Mutating a nanobody against a Leptospira hemerythrin-like protein

The surface this nanobody covers is a helical face of a hemerythrin-like domain-containing protein from Leptospira adleri, where lysines and glutamates lie among hydrophobic side chains. Nothing here is measured: all structures and binding effects come from a predictive model.

Target sequence: MKNSSLNFAASRLRKSPERNVGLDSNISLKQGRNKDLDIGFYKNQHAEILNRLSEIENRLDFEISDNIEILSHELAGLSARLILHINMEENLVFPRVRDLIPSRGLSFHDEYVKKATNLKIAFKEYSSRWSLPSAILEREAEFRKETRWLIVSLRKLVKKEETEIYSVLEKGTKPV

Starting nanobody: EVQLVESGGGLVQAGGSLRLSCVASGIDIEDEFMAWYRQPPGNERDWVATIFGFWSRSADSVKGRFTVSRDNAKNTLYLQMNSLEPEDTATYYCWDDDNSIWGQGTLVTVSS

A model of the two together, with the target as the first chain:
Amino acid sequence: MKNSSLNFAASRLRKSPERNVGLDSNISLKQGRNKDLDIGFYKNQHAEILNRLSEIENRLDFEISDNIEILSHELAGLSARLILHINMEENLVFPRVRDLIPSRGLSFHDEYVKKATNLKIAFKEYSSRWSLPSAILEREAEFRKETRWLIVSLRKLVKKEETEIYSVLEKGTKPV
Amino acid sequence: EVQLVESGGGLVQAGGSLRLSCVASGIDIEDEFMAWYRQPPGNERDWVATIFGFWSRSADSVKGRFTVSRDNAKNTLYLQMNSLEPEDTATYYCWDDDNSIWGQGTLVTVSS
Repeated sequence: MKNSSLNFAASRLRKSPERNVGLDSNISLKQGRNKDLDIGFYKNQHAEILNRLSEIENRLDFEISDNIEILSHELAGLSARLILHINMEENLVFPRVRDLIPSRGLSFHDEYVKKATNLKIAFKEYSSRWSLPSAILEREAEFRKETRWLIVSLRKLVKKEETEIYSVLEKGTKPV
Repeated sequence: EVQLVESGGGLVQAGGSLRLSCVASGIDIEDEFMAWYRQPPGNERDWVATIFGFWSRSADSVKGRFTVSRDNAKNTLYLQMNSLEPEDTATYYCWDDDNSIWGQGTLVTVSS
């Protein structure tokens, strides 16, 4: 099992024995990583994901066999974007939000983090199940049903995340 | 008002089975992110299983033994618990994510 999505998370952690470059990493931490913590960056990722969901949803109203090649491409692109986005949130966004909220909000935050992780896993299983055009064409009704449910679930997740989670970062990142 | 009411808890022997129910009112559970959690005596609340749409997943500690499901016509979430062990003793809670609502819990005691 050589999974690009799992390897992607691991690739962020590759260590080099080279000492280089403490200067470059120091600069990188101060400059490039602002965008990883910039809530606008994450909201832009949401917008891209939502647009991709709409494209896929529109395809479901037509004969799947007629557009199976582009549908498979769109699903792979969604998979790559979504897994990356959630991985970044798990590593950068969720810990930062947890540090900023009062104790009474920790339960809600931790439950949301669990839901996001579970959704990532569910999406990986979904992507594996439907990775081959032949699997989709063989079980079109099941594919349509699962895809529509996933789209609804992801839209709900994005909306809740922006209103309940990202709002904390907007307060915590405002100039003093 | 949204309410979740758990039932089906009780005393059961190790190796036994039990099915918990969570009846929802004030919401339609079909499109909801819903979950079961449990709180062992003197411990923090732990995630047990989640369901949304076609997808469900259980914690590794209960994988293969516990199954979450729902009946949309009855607006009810279920937790089928098989091969119960004493460490499964806990108060089990139903959770609805969209409304951030917990049920009041149902106690499961597994005796050795």

Numbering is sequential along each chain, with no antibody scheme. Each mutant is made from, and compared with, the parent sequence, meaning the best design so far.

We begin with D97K and S100T in CDR3. The binder's D97 forms salt bridges with target K115 and K160, while its S100 grazes target F108 and K160. Scored against the parent sequence, the mutant is predicted to bind worse. The model cannot place it reliably. Putting a lysine among lysines plausibly causes repulsion, but the two mutations cannot be separated.

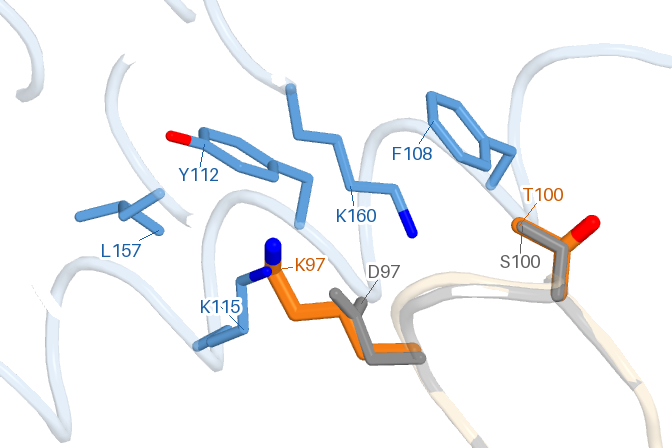
D97K and S100T laid onto the parent's pose near target F108, K115 and K160, with old side chains gray, new ones orange and target residues blue. The close-ups each come from a single predicted structure, whose polar contacts are dashed; the description keeps to bonds found in a majority of the models.

The next mutant pairs E32Q in CDR1 with G53L in CDR2, where the old residues only brush target K156 and W149, respectively. With these mutations, predicted affinity falls. No dependable pose emerges, and either the lost charge or the added bulk could be responsible.

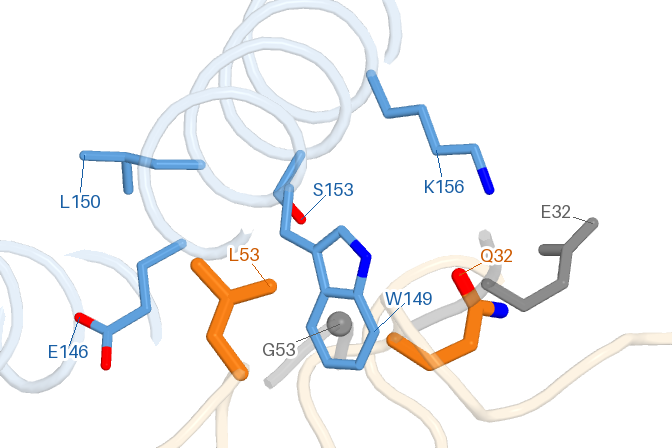
G53L and E32Q with target W149, L150, S153 and K156.

T50E replaces a CDR2 threonine that lies just within reach of target N118. Here the computed result is a loss of binding relative to the parent sequence. The pose is uncertain, so we can only suppose that a longer, charged side chain fits poorly.

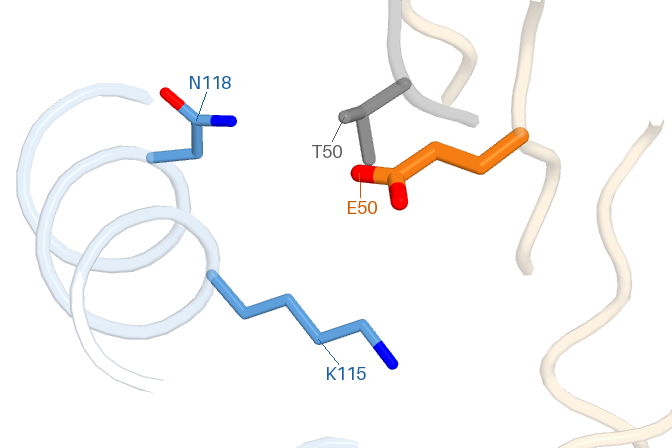
T50E with target K115 and N118.

D31Y changes a CDR1 aspartate that rests on target W149 and hydrogen bonds through the backbone to K156. Judged against the parent sequence, the mutant's modelled hold is far firmer. The tyrosine keeps both contacts and reaches target V152, while binder E32 gains a salt bridge to target K156. An aromatic ring probably covers this hydrophobic patch better than a carboxylate. D31Y joins the parent sequence.

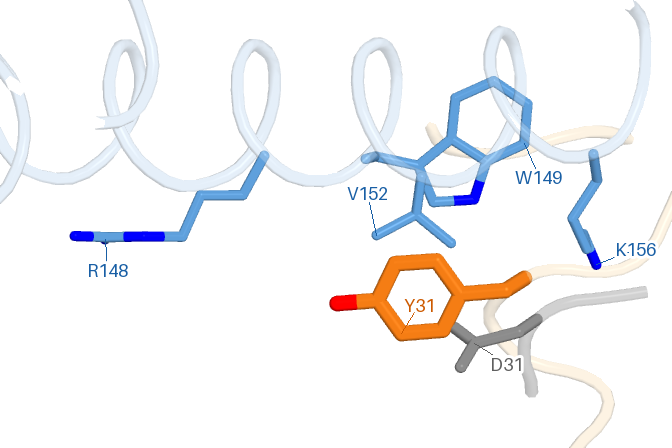
D31Y with target W149, V152 and K156.

D98Q removes a CDR3 charge that now pairs with target K115 and K156. This mutant is predicted to bind worse than its parent. Glutamine keeps the backbone hydrogen bond to target K160 and lies against K156, but the salt bridges go, as does binder Y31's hydrogen bond to target K156. Those losses may account for the drop.

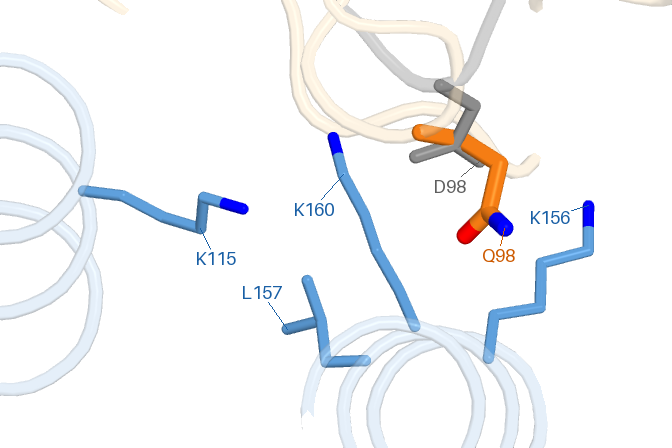
D98Q with target K115, K156 and K160.

T50V returns to the threonine at the edge of target N118, swapping its hydroxyl for a methyl. Affinity is expected to fall. Valine makes equally little contact, but the pose shifts and CDR1 loses backbone hydrogen bonds to target W149 and K156. Since glutamate also fares worse, threonine may matter for positioning the loops.

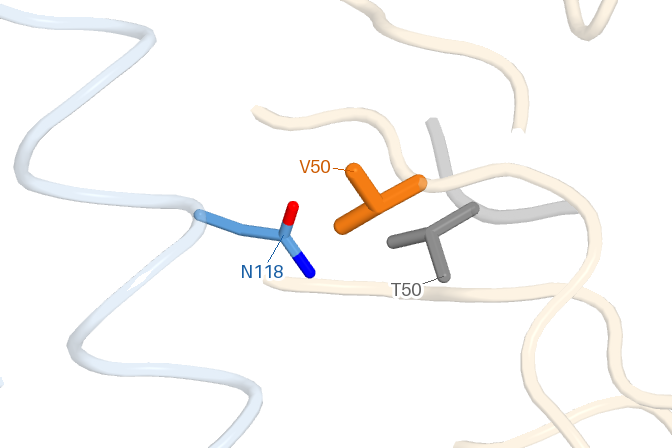
T50V with target N118.

F52Y adds a hydroxyl to a CDR2 ring that sits against target N118, A122 and W149. The prediction is a large loss of binding. Tyrosine retains A122 and W149 but leaves N118. Its hydroxyl may be poorly accommodated in these largely nonpolar surroundings.

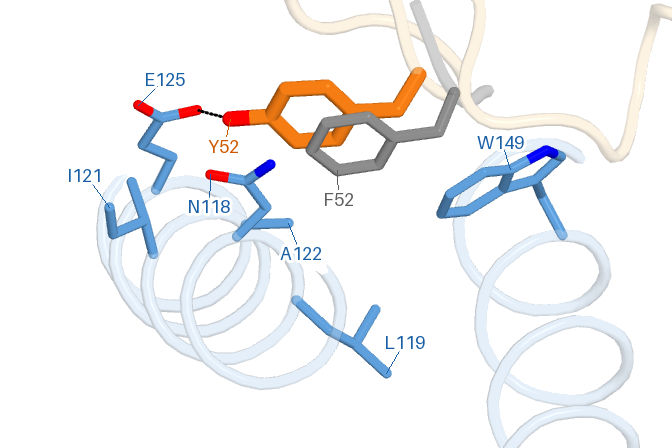
F52Y with target N118, A122 and W149.

W55F shrinks a CDR2 ring that contacts target A122, Y126, W149 and L150. Compared with the parent sequence, the modelled hold is looser. Phenylalanine trades L150 for E125, and binder E30 loses its backbone hydrogen bond to target W149. A smaller ring with no polar group may offer too little in exchange.

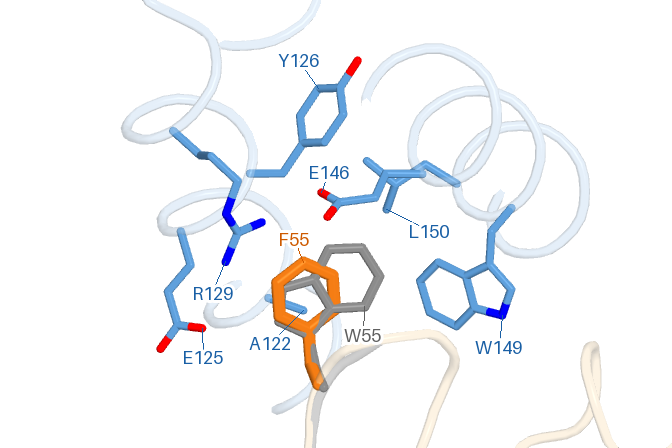
W55F with target A122, E125, Y126, W149 and L150.

D98E lengthens the aspartate that bridges target K115 and K156 and hydrogen bonds to K160. Binding is computed to be worse. Glutamate keeps only the K156 salt bridge, and binder F33 and W55 come away from target W149. As with glutamine, the extra length may disturb the fit, even with the charge preserved.

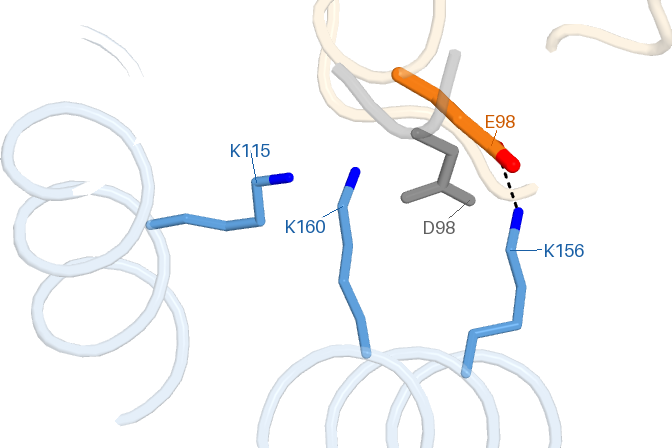
D98E with target K115, K156 and K160.

F52W enlarges the phenylalanine lying against target N118, A122 and W149. With this mutation, predicted affinity rises sharply. The pose shifts, and tryptophan contacts target L119, A122, W149, L150, S153 and L157. It seems to fill a hydrophobic groove between helices, adding the broad surface that tyrosine's hydroxyl cannot. This apparently outweighs CDR1's loss of its hydrogen bond and salt bridge to target K156. F52W is carried forward.

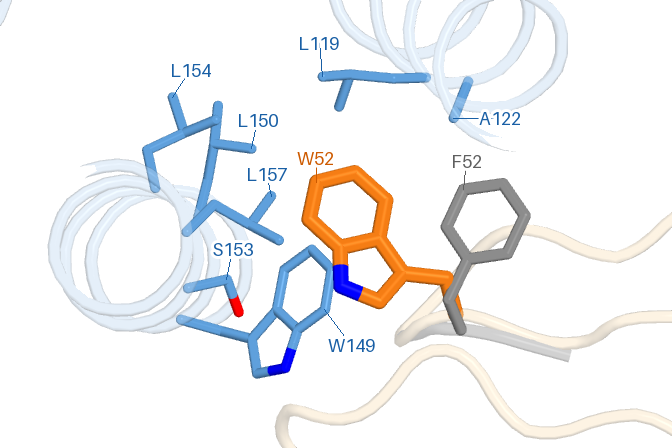
F52W with target L119, A122, W149, L150, S153 and L157.

E32D and W55Y come together. Binder E32 now has no lasting target contact, while W55 lies on target N118, I121, A122 and E125. The computed result is a gain over the parent sequence. The new aspartate also stays clear of the target, whereas the tyrosine packs against A122, E125, Y126, E146 and W149 and hydrogen bonds to E146. That bond, unavailable to phenylalanine, is a plausible cause, though neither mutation is tested alone. Both enter the parent sequence.

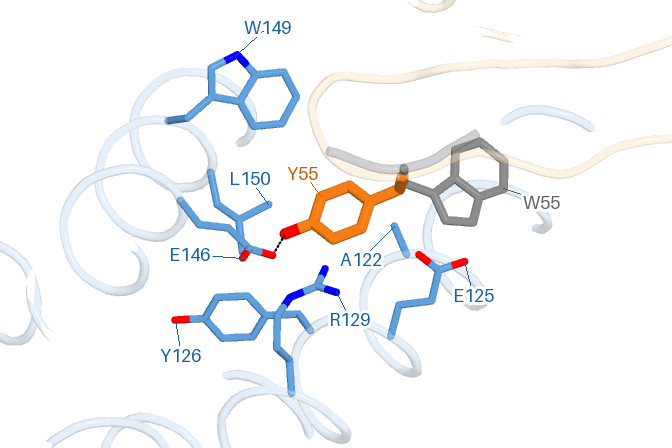
W55Y with target A122, E125, Y126, E146 and W149.

R57K alters a CDR2 arginine that hydrogen bonds to target N118 and lies along I121. The mutant's predicted hold is much looser. Lysine makes no persistent contact, and the pose moves. The charge is unchanged, so arginine's reach and flat, hydrogen-bonding end probably matter.

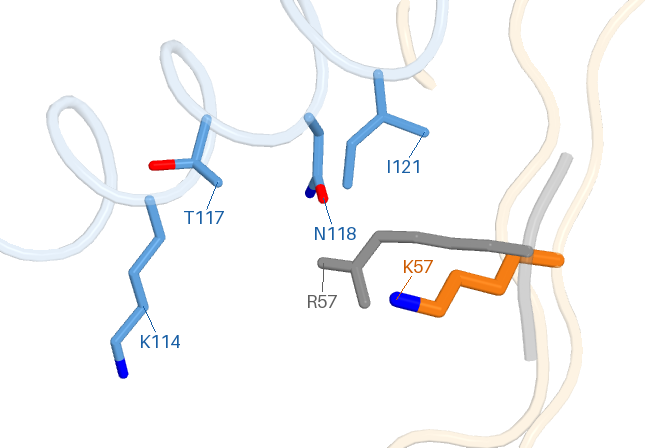
R57K with target N118 and I121.

G53M adds a side chain to the CDR2 glycine that skims target W149. Scored against the parent sequence, it is predicted to bind far worse. Methionine reaches target W149 and L150, but binder W52 loses W149, Y31 loses target S153 and F33 loses target L157. Bulk here seems to displace useful neighbors, which would also fit the earlier mutant containing G53L.

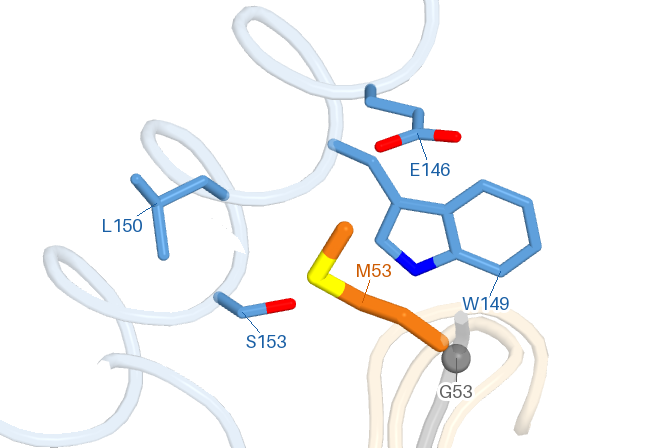
G53M with target W149, L150 and S153.

D98G strips the side chain from an aspartate whose remaining contact is a backbone hydrogen bond to target K160. Predicted affinity holds about steady. Glycine only grazes K160, while binder D32 picks up a salt bridge to target K156. Unlike in the earlier parent, D98 has no salt bridges to lose, which may explain the tolerance. The parent sequence keeps D98.

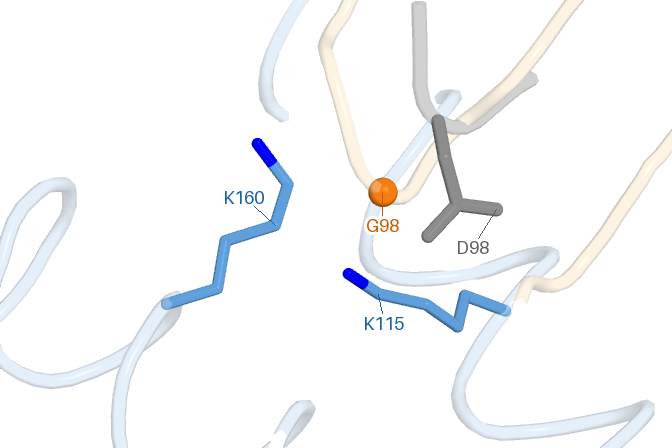
D98G with target K115 and K160.

Y31L replaces the CDR1 ring that spans target W149, V152, S153 and K156. The model returns a large loss of binding. Leucine keeps only W149 and V152, and binder E30 slips off target W149. With aspartate also inferior to tyrosine, this site seems to need a broad ring rather than hydrophobicity alone.

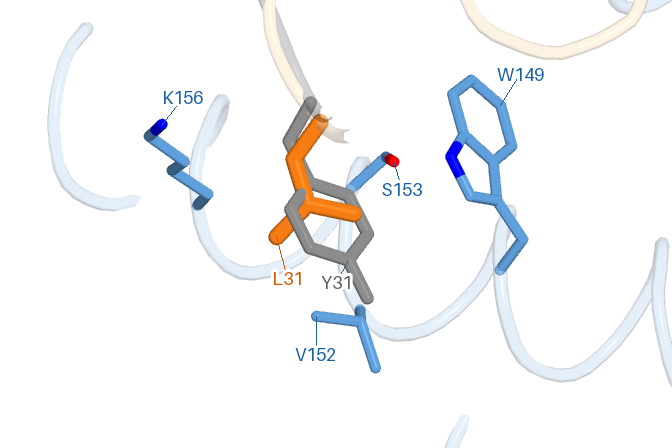
Y31L with target W149, V152, S153 and K156.

Y55A removes the ring that packs against target A122, E125, Y126 and W149 and hydrogen bonds to E146. Against the parent sequence, the computed hold is far weaker. Alanine scarcely reaches target E125 and R129, and the pose shifts. Losing both packing and hydrogen bond is the likely reason, and it suggests that tyrosine contributes to the earlier paired gain.

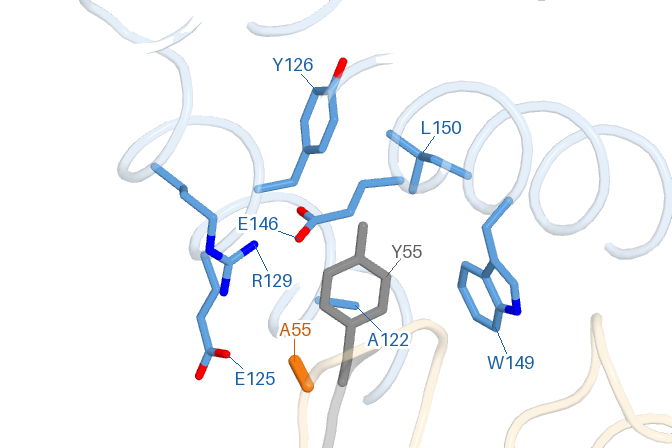
Y55A with target E125, Y126, R129, E146 and W149.

F33W enlarges a CDR1 ring set against target K115, N118, L119 and L157. This mutant is predicted to bind worse. Tryptophan loses L157, and binder E30 and Y31 give up contacts with target W149 and S153, respectively. The larger ring probably seats less well, and new salt bridges to target K156 do not compensate.

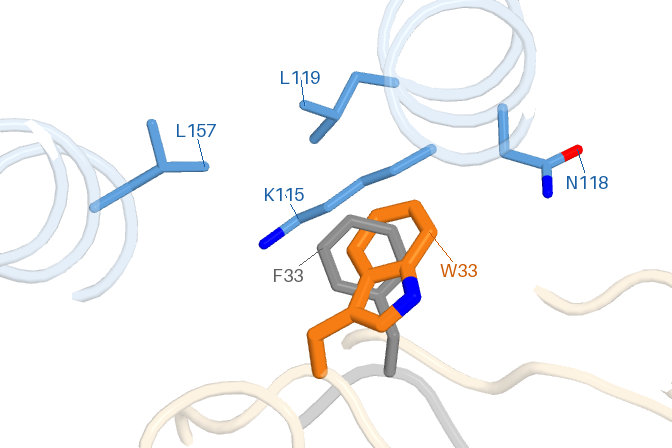
F33W with target K115, N118, L119 and L157.

F33G deletes that same ring from its place against target K115, N118, L119 and L157. Modelled affinity falls steeply. Glycine makes no stable contact, the pose shifts, and binder Y31 loses target S153 and K156. Taken with the tryptophan result, phenylalanine appears to be the size this site suits.

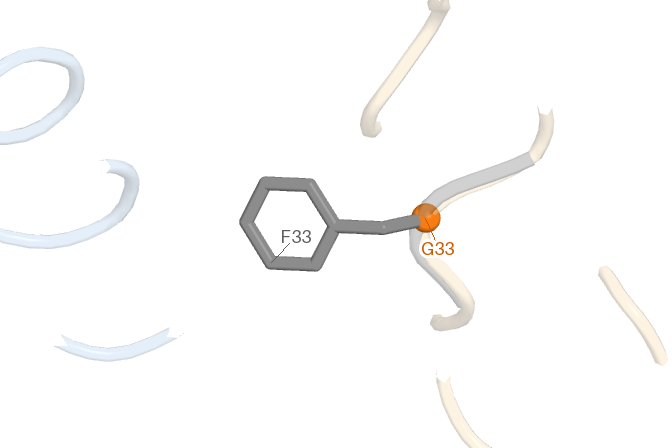
F33G, with the old binder laid onto the new pose and no target residue close enough to be drawn.

The best design overall carries D31Y, E32D, F52W and W55Y. It has a confidently modelled interface and is predicted to bind far better than the starting nanobody.

Final nanobody: EVQLVESGGGLVQAGGSLRLSCVASGIDIEYDFMAWYRQPPGNERDWVATIWGFYSRSADSVKGRFTVSRDNAKNTLYLQMNSLEPEDTATYYCWDDDNSIWGQGTLVTVSS

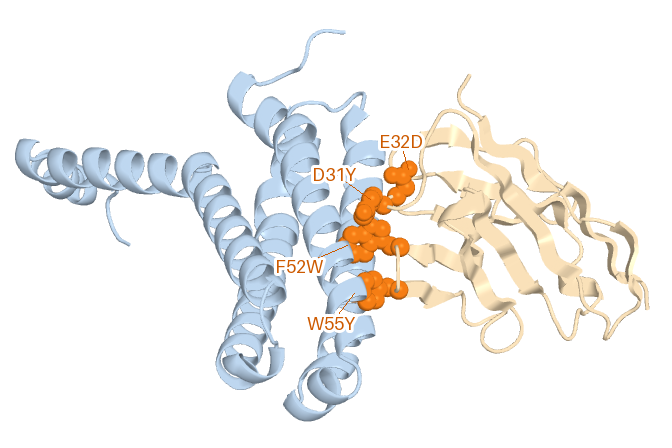
The final complex, with the target pale blue, the binder pale orange and side chains that differ from the start shown as orange spheres.

On this target, the predictions favor well-fitted aromatic rings, mostly gathered around target W149. The binder does best with tryptophan at 52 for the groove lined by target L119, A122, L150 and L157, tyrosine at 31 across target W149 and V152, and tyrosine at 55 with a hydrogen bond to target E146. Phenylalanine suits binder position 33, against target L119 and L157, and arginine suits 57, beside target N118 and I121. Binder F54 also packs on target W149 but is untested.

The predictions also favor keeping the binder's T50, G53 and, more tentatively, D97 near target K115. They argue against bulk at 53, longer side chains at 98, tyrosine at 52, resizing the ring at 33, and removing the rings at 31 or 55. Extra salt bridges to the target's lysines appear in several mutants predicted to be weaker, so they seem a poor trade for lost aromatic packing.